Side-chain edits in a minibinder against methylated-DNA--[protein]-cysteine S-methyltransferase

The starting design is a helical minibinder of 91 residues, modelled with its second and third helices against the DNA repair protein methylated-DNA--[protein]-cysteine S-methyltransferase. All structures and all effects on binding described here are computed, not measured.

Target sequence: MKLKGTPLQVKVWKYLMKIPKGKTKTYLEVAKAVGKPKAVRAVANAIGKNPYPIKIPCHRVIRSDGGLGGYSGPGGVKTKKKLLASER

Starting binder sequence: SERRLRRFVKREMERLAEKYPEVAPFVEYFADQLDEGDDKRAESMFEILRDYLEEQAPSSRRFRRILAEYRRIKPYAERFFRLARRRRAHQ

Modelled complex:
Amino acid sequence: MKLKGTPLQVKVWKYLMKIPKGKTKTYLEVAKAVGKPKAVRAVANAIGKNPYPIKIPCHRVIRSDGGLGGYSGPGGVKTKKKLLASER
Amino acid sequence: SERRLRRFVKREMERLAEKYPEVAPFVEYFADQLDEGDDKRAESMFEILRDYLEEQAPSSRRFRRILAEYRRIKPYAERFFRLARRRRAHQ
């Protein structure tokens, strides 16, 4: 699996691969983890540009209020919801 | 045998993903779960893929073809999952 992207994108995607099944992170938590706590929107954009949905588990990133946020993988937010439910 | 059926279903799903890149993310997750021995999550992913294909098929002849091929695999996958559930019930 080759990750082609900006340095920020690659760092975000590699971090996402560390989120275990049954766990979630917020967009802010991901931003903090990659050293960009003040750039949450840029981090969210990088998450949305994930080139390998499901394999790189961007579906495990949610809003701090518990809302799902977006999902650019196959089937959209409906798939994200089902993946999270199956992983619990 | 359960082991033979597991190998067959995995290979057929991988062949589906090779032919239709649209399903590769689902199939890779499915195969990884089988390799980890997580048959319950593999079954969930198999059902999630069904739902996705059924959503896409009304508006796409390509996805109707994919769904048809998925359905050829389905009886074998269901048989495997039944065997796996029975095994877990005895643990």

On binder helix 2, Pro25, Phe26 and Tyr29 gather around Ile54 in a target loop. Further along, the binder's Gln33, Glu36, Asp38 and Arg41 surround target Lys21. Helix 3 lays Ile48 against the target helix bearing Lys82 and Leu83, rests Tyr52 on the target's Pro74 and Gly75, and pairs Asp51 and Glu55 with target lysines. Each mutant is made from the best design so far, called the template, and is compared with it.

What does p.Tyr29Arg do in helix 2, where the binder's tyrosine lies against target Ile54 and hydrogen-bonds to target Glu87? Predicted affinity decreases sharply, and the mutant cannot be placed reliably on the target. Arginine could in principle pair with the glutamate, but it probably cannot reproduce the fit of a phenol ring that covers Ile54 while aiming a hydroxyl at Glu87.

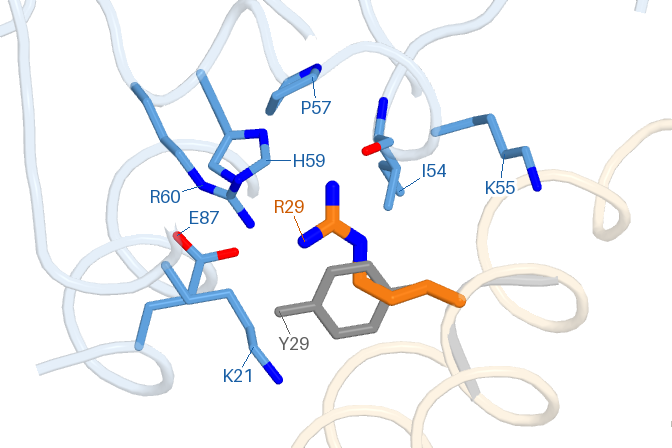
The p.Tyr29Arg mutant is laid onto the template's pose, with the old side chain in gray, the new one in orange and target residues, including Lys21, Ile54 and Glu87, in blue. Only one of the repeated predictions is pictured each time, with dashes for its possible hydrogen bonds; only those that persist from model to model count as bonds in the text.

Binder Phe26, also in helix 2, touches both Ile54 and Pro74 of the target, so how does p.Phe26Val fare? It ranks far lower than the template, and its bound position is uncertain. Valine is hydrophobic too, but it is likely too short to span these target loops as the phenyl ring does.

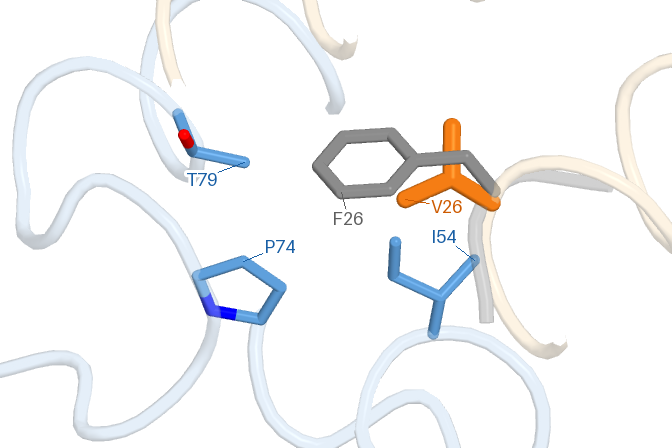
The p.Phe26Val edit is shown with target Ile54, Pro74 and Thr79.

What follows from p.Ser44Ala, at a helix 3 serine that only grazes target Ser86? Predicted affinity increases, and this mutant becomes the template. Alanine makes the same glancing contact, so the gain may come from within the binder, since alanine favors a helix more than serine does.

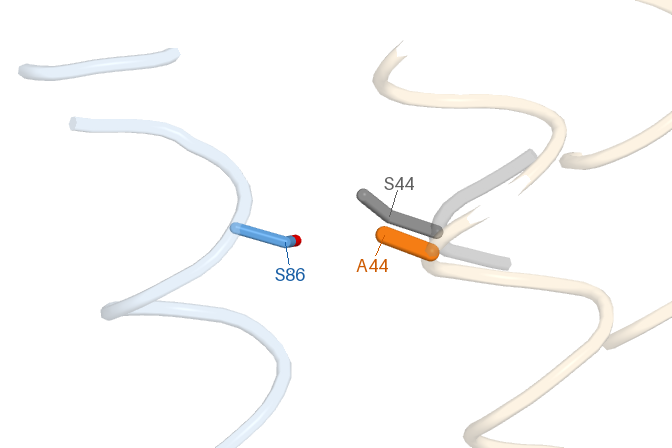
The p.Ser44Ala edit appears beside target Ser86.

How does p.Tyr29Trp affect the binder position that packs against target Ile54 and hydrogen-bonds to target Glu87? The calculation strongly disfavors it and yields no dependable complex. Tryptophan is aromatic but bulkier, and it lacks the hydroxyl. Taken with the arginine result, this suggests that the site depends on tyrosine's particular shape and hydrogen-bond geometry.

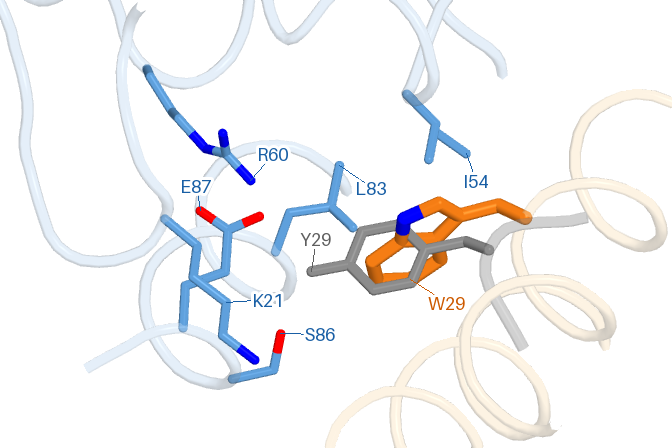
Target Lys21, Ile54, Arg60, Leu83, Ser86 and Glu87 are drawn around p.Tyr29Trp.

Binder Ala24 in helix 2 has no lasting contact with the target, so what happens with p.Ala24Glu? The mutant comes out behind in the prediction, without a well-defined binding position. The alanine had no interaction to lose, and the contacts do not explain the decline.

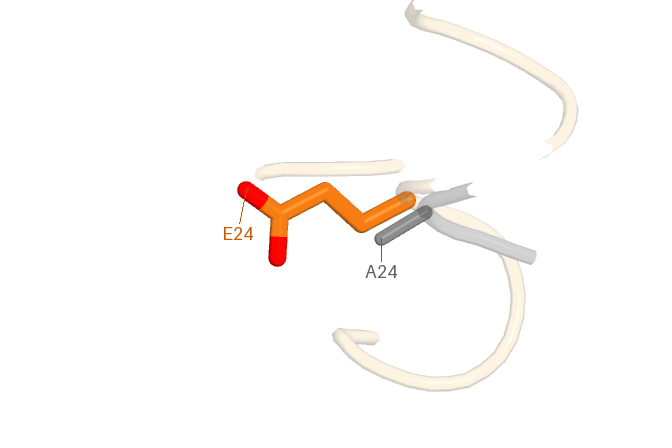
The p.Ala24Glu edit is shown with no target residue near enough to draw.

What is the effect of p.Lys19Arg, at a helix 1 lysine that makes no persistent contact with the target? Predicted affinity is essentially unchanged, and the edit is not kept. The arginine also stays out of the interface, as suits a neutral exchange of positive side chains. A salt bridge appears elsewhere, between binder Glu28 and target Lys55, but brings no evident benefit.

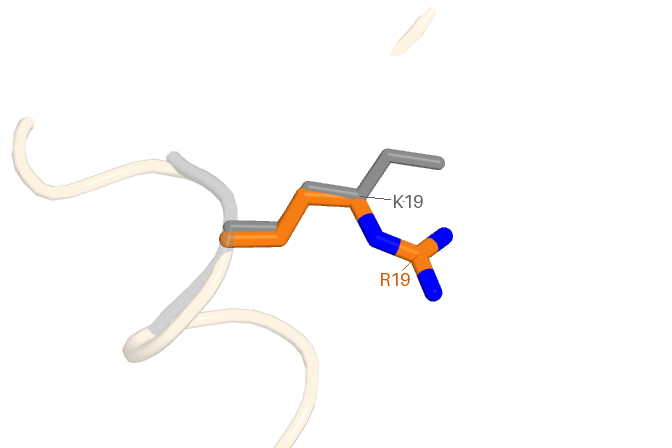
In this view of p.Lys19Arg, no target residue lies within drawing range.

Binder Pro25 sits against target Ile54 from the early part of helix 2, so how does p.Pro25Leu compare? Its predicted affinity is much lower, and no trustworthy bound arrangement emerges. The compact proline ring may fit where a longer side chain cannot, or its rigid backbone may help set up the helix.

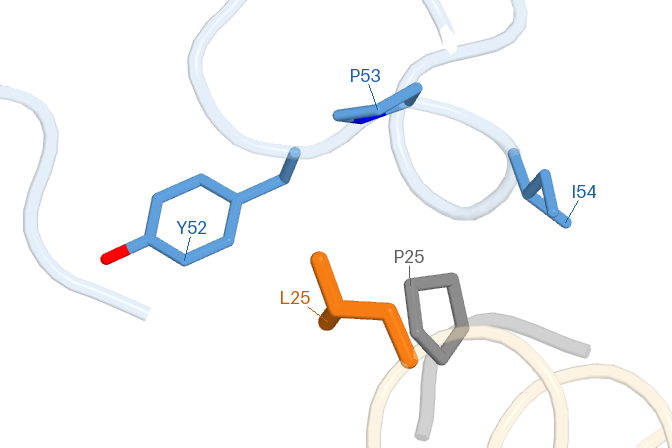
The p.Pro25Leu edit is drawn with the target's Tyr52, Pro53 and Ile54.

Binder Arg41 in helix 3 lies against target Glu87 and the like-charged Lys21, and in the template it hydrogen-bonds to the backbone of target Ser86 and Glu87. What does p.Arg41Lys change? The mutant ranks lower, so arginine stays. Lysine still touches Lys21 and Glu87 but loses the backbone hydrogen bonds, and new packing of binder Gln33 against target Lys21 and binder Met45 against target Leu83 does not compensate. Arginine's guanidinium group probably matters as a donor to the carbonyls at the end of the target helix, a role that charge alone does not fill.

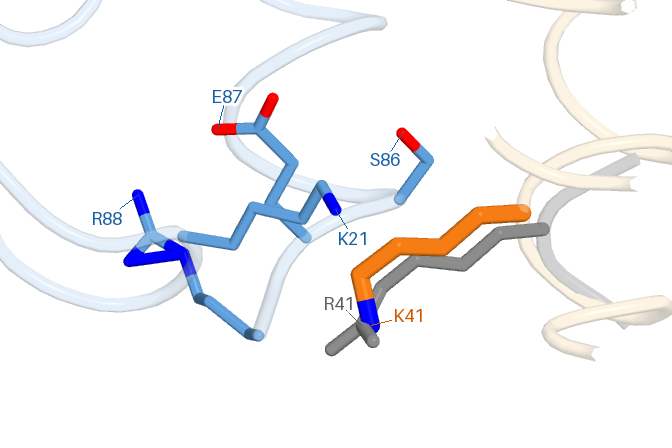
Target Lys21, Ser86, Glu87 and Arg88 accompany p.Arg41Lys.

What comes of p.Glu55Tyr, which replaces a helix 3 glutamate that forms a salt bridge with target Lys78? There is a large decrease in predicted affinity, and the binder's placement becomes doubtful. Losing the charge pair may contribute, as may the difficulty of fitting a bulky ring at this end of the interface.

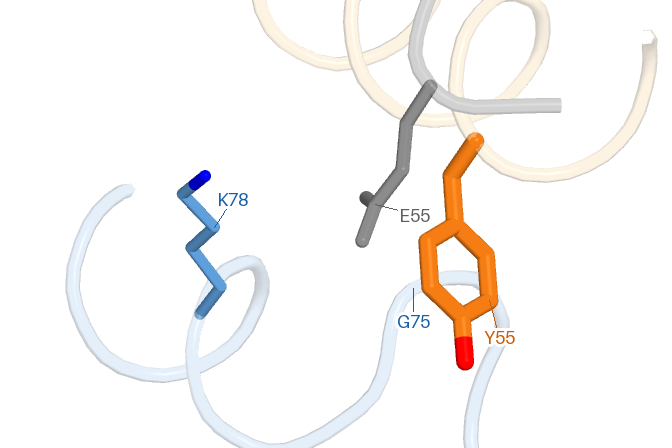
The p.Glu55Tyr edit is shown near target Gly75 and Lys78.

How does the binder respond to p.Ala24Lys, at the helix 2 alanine that forms no stable contact with the target? The calculation favors this mutant, and Lys24 joins Ala44 in the template. The lysine makes no lasting target contact either, so the contacts leave the gain unexplained. The opposite results for glutamate and lysine hint at a charge effect, perhaps within the binder, where Glu22 and Glu28 are close in sequence.

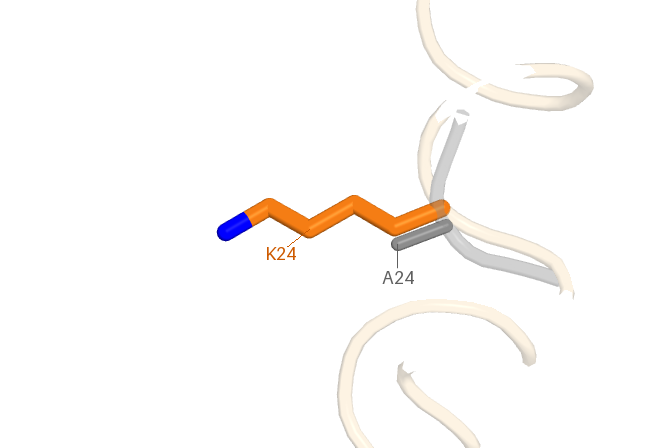
The p.Ala24Lys edit appears without target residues, none being close enough to draw.

Binder Ile48 in helix 3 nestles against target Lys82 and Leu83, so where does p.Ile48Val land? It comes out far behind in the prediction, with no settled position on the target. Valine is only one carbon smaller and keeps the same branching, which suggests that isoleucine's full reach is needed to meet the target helix.

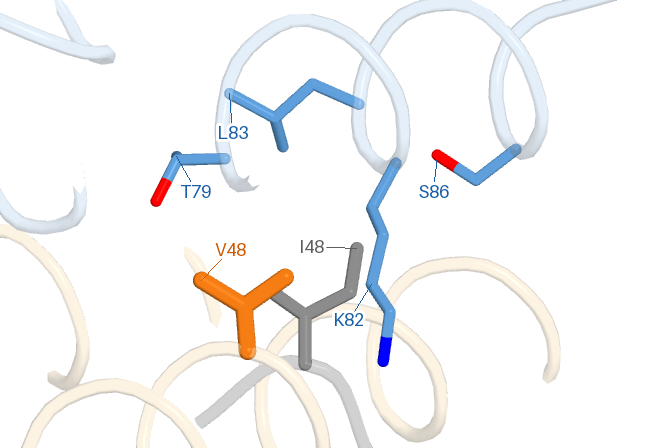
Target Thr79, Lys82, Leu83 and Ser86 are shown around p.Ile48Val.

What happens when p.Pro25Arg replaces the binder proline that touches target Ile54? Predicted affinity decreases steeply, and the modelled complex is unreliable. A hydrophobic and a charged replacement have now fared alike, so the likelier cause is what they share: greater length and the loss of proline's backbone constraint.

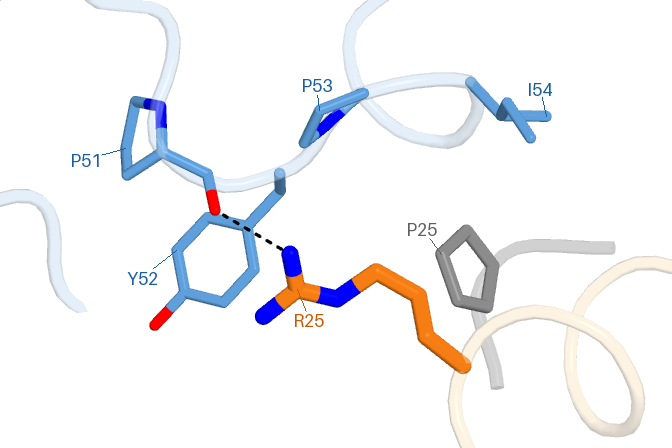
The p.Pro25Arg edit is shown with the target's Pro51, Tyr52, Pro53 and Ile54.

The binder's Tyr52 in helix 3 covers target Pro74 and Gly75, so what does p.Tyr52Met bring? This mutant ranks much lower. Methionine reaches Pro74 but not Gly75, and the salt bridge from binder Asp38 to target Lys21 disappears. Binder Phe26 gains contact with target Thr79, and binder Tyr29 with target Lys21 and Leu83, which hints at a shift in how the binder sits. A flat ring probably covers the proline and glycine loop better than a flexible chain does.

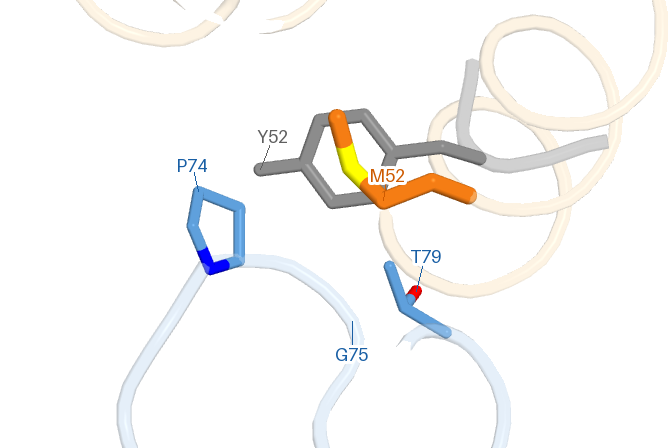
Target Pro74, Gly75 and Thr79 are drawn beside p.Tyr52Met.

What results from p.Phe30Leu, at a helix 2 phenylalanine with no consistent target contact? Predicted affinity is higher, and Leu30 is carried forward with Lys24 and Ala44. Leucine does not engage the target steadily either, so the contacts offer no explanation. It may let the binder's own helices pack in a way that better presents the neighboring Phe26 and Tyr29.

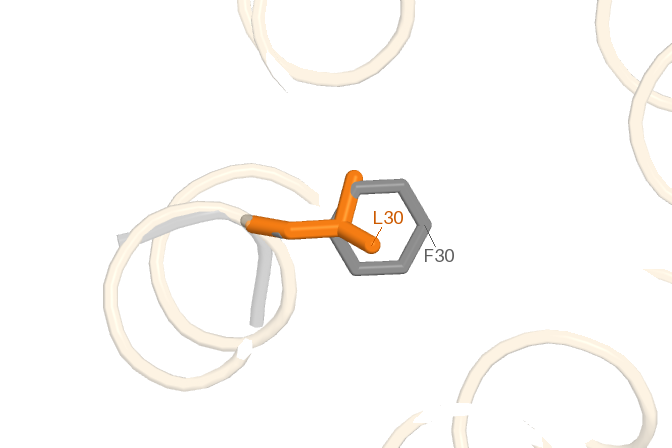
This close-up of p.Phe30Leu has no target residue near enough to include.

Binder Asp51 in helix 3 forms a salt bridge with target Lys82, so how does p.Asp51Tyr perform? It is heavily disfavored by the calculation. The tyrosine lies along target Lys78 and Lys82, and binder Glu55 regains a salt bridge to Lys78 that the current template lacks. Neither appears to replace the value of a small, negatively charged side chain facing Lys82.

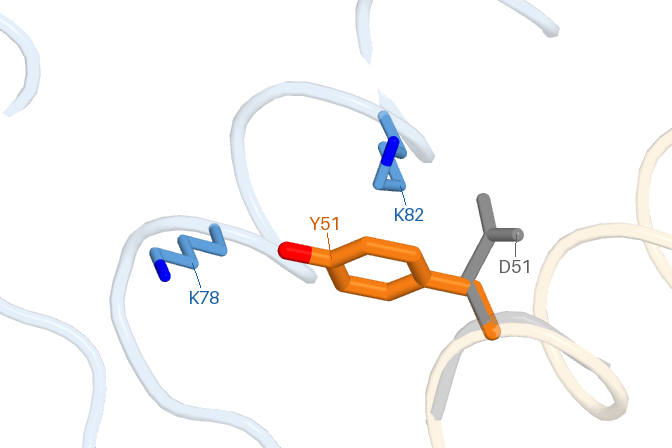
The p.Asp51Tyr edit is shown with target Lys78 and Lys82.

What does p.Phe26Tyr do to the binder ring that contacts target Ile54 and Pro74? Predicted affinity is far lower than the template's, and no convincing bound position is found. The only addition is a hydroxyl, which may crowd the site or be buried without a partner. Alongside the valine result, this points to a nonpolar space closely matched to phenylalanine.

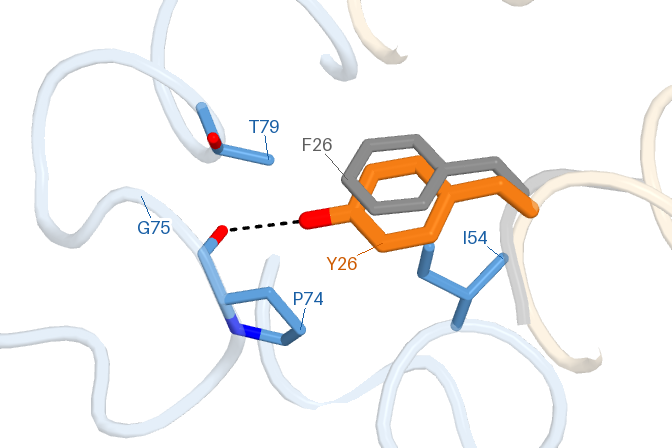
Target Ile54, Pro74, Gly75 and Thr79 surround p.Phe26Tyr.

The best design overall is p.Ala24Lys + p.Phe30Leu + p.Ser44Ala. It ranks far higher than the starting design, and its interface is predicted with confidence.

Final binder sequence: SERRLRRFVKREMERLAEKYPEVKPFVEYLADQLDEGDDKRAEAMFEILRDYLEEQAPSSRRFRRILAEYRRIKPYAERFFRLARRRRAHQ

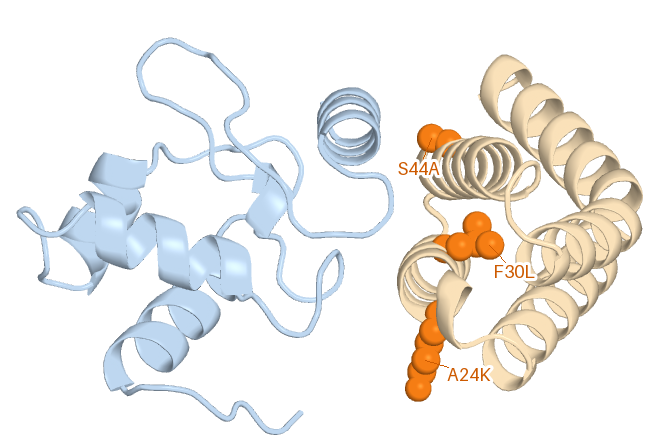
The whole final complex is shown with the target in pale blue, the binder in pale orange and the side chains changed by p.Ala24Lys + p.Phe30Leu + p.Ser44Ala as orange spheres.

Against this target, the predictions favor a closely fitted, largely nonpolar patch on binder helices 2 and 3. Target Ile54 is best met by a compact proline at binder position 25, a phenyl ring at 26, and a tyrosine at 29 that also hydrogen-bonds to target Glu87. Isoleucine at 48 supplies the reach to target Lys82 and Leu83, while tyrosine at 52 covers target Pro74 and Gly75.

Around that patch, the predictions favor arginine at 41 for hydrogen bonds to the target backbone, and an acidic side chain at 51 for target Lys82. Glutamate is preferred to tyrosine at 55, although its salt bridge is absent from the final model. Binder Gln33, Glu36 and Asp38 remain polar partners for target Lys21, but no mutant tests them.

The predicted gains come from positions with little or no target contact: lysine at 24, leucine at 30 and alanine at 44. The calculations argue against glutamate at 24, against trading the acids at 51 and 55 for tyrosine, and against changing the size or shape of the packed side chains, even by a single carbon or hydroxyl.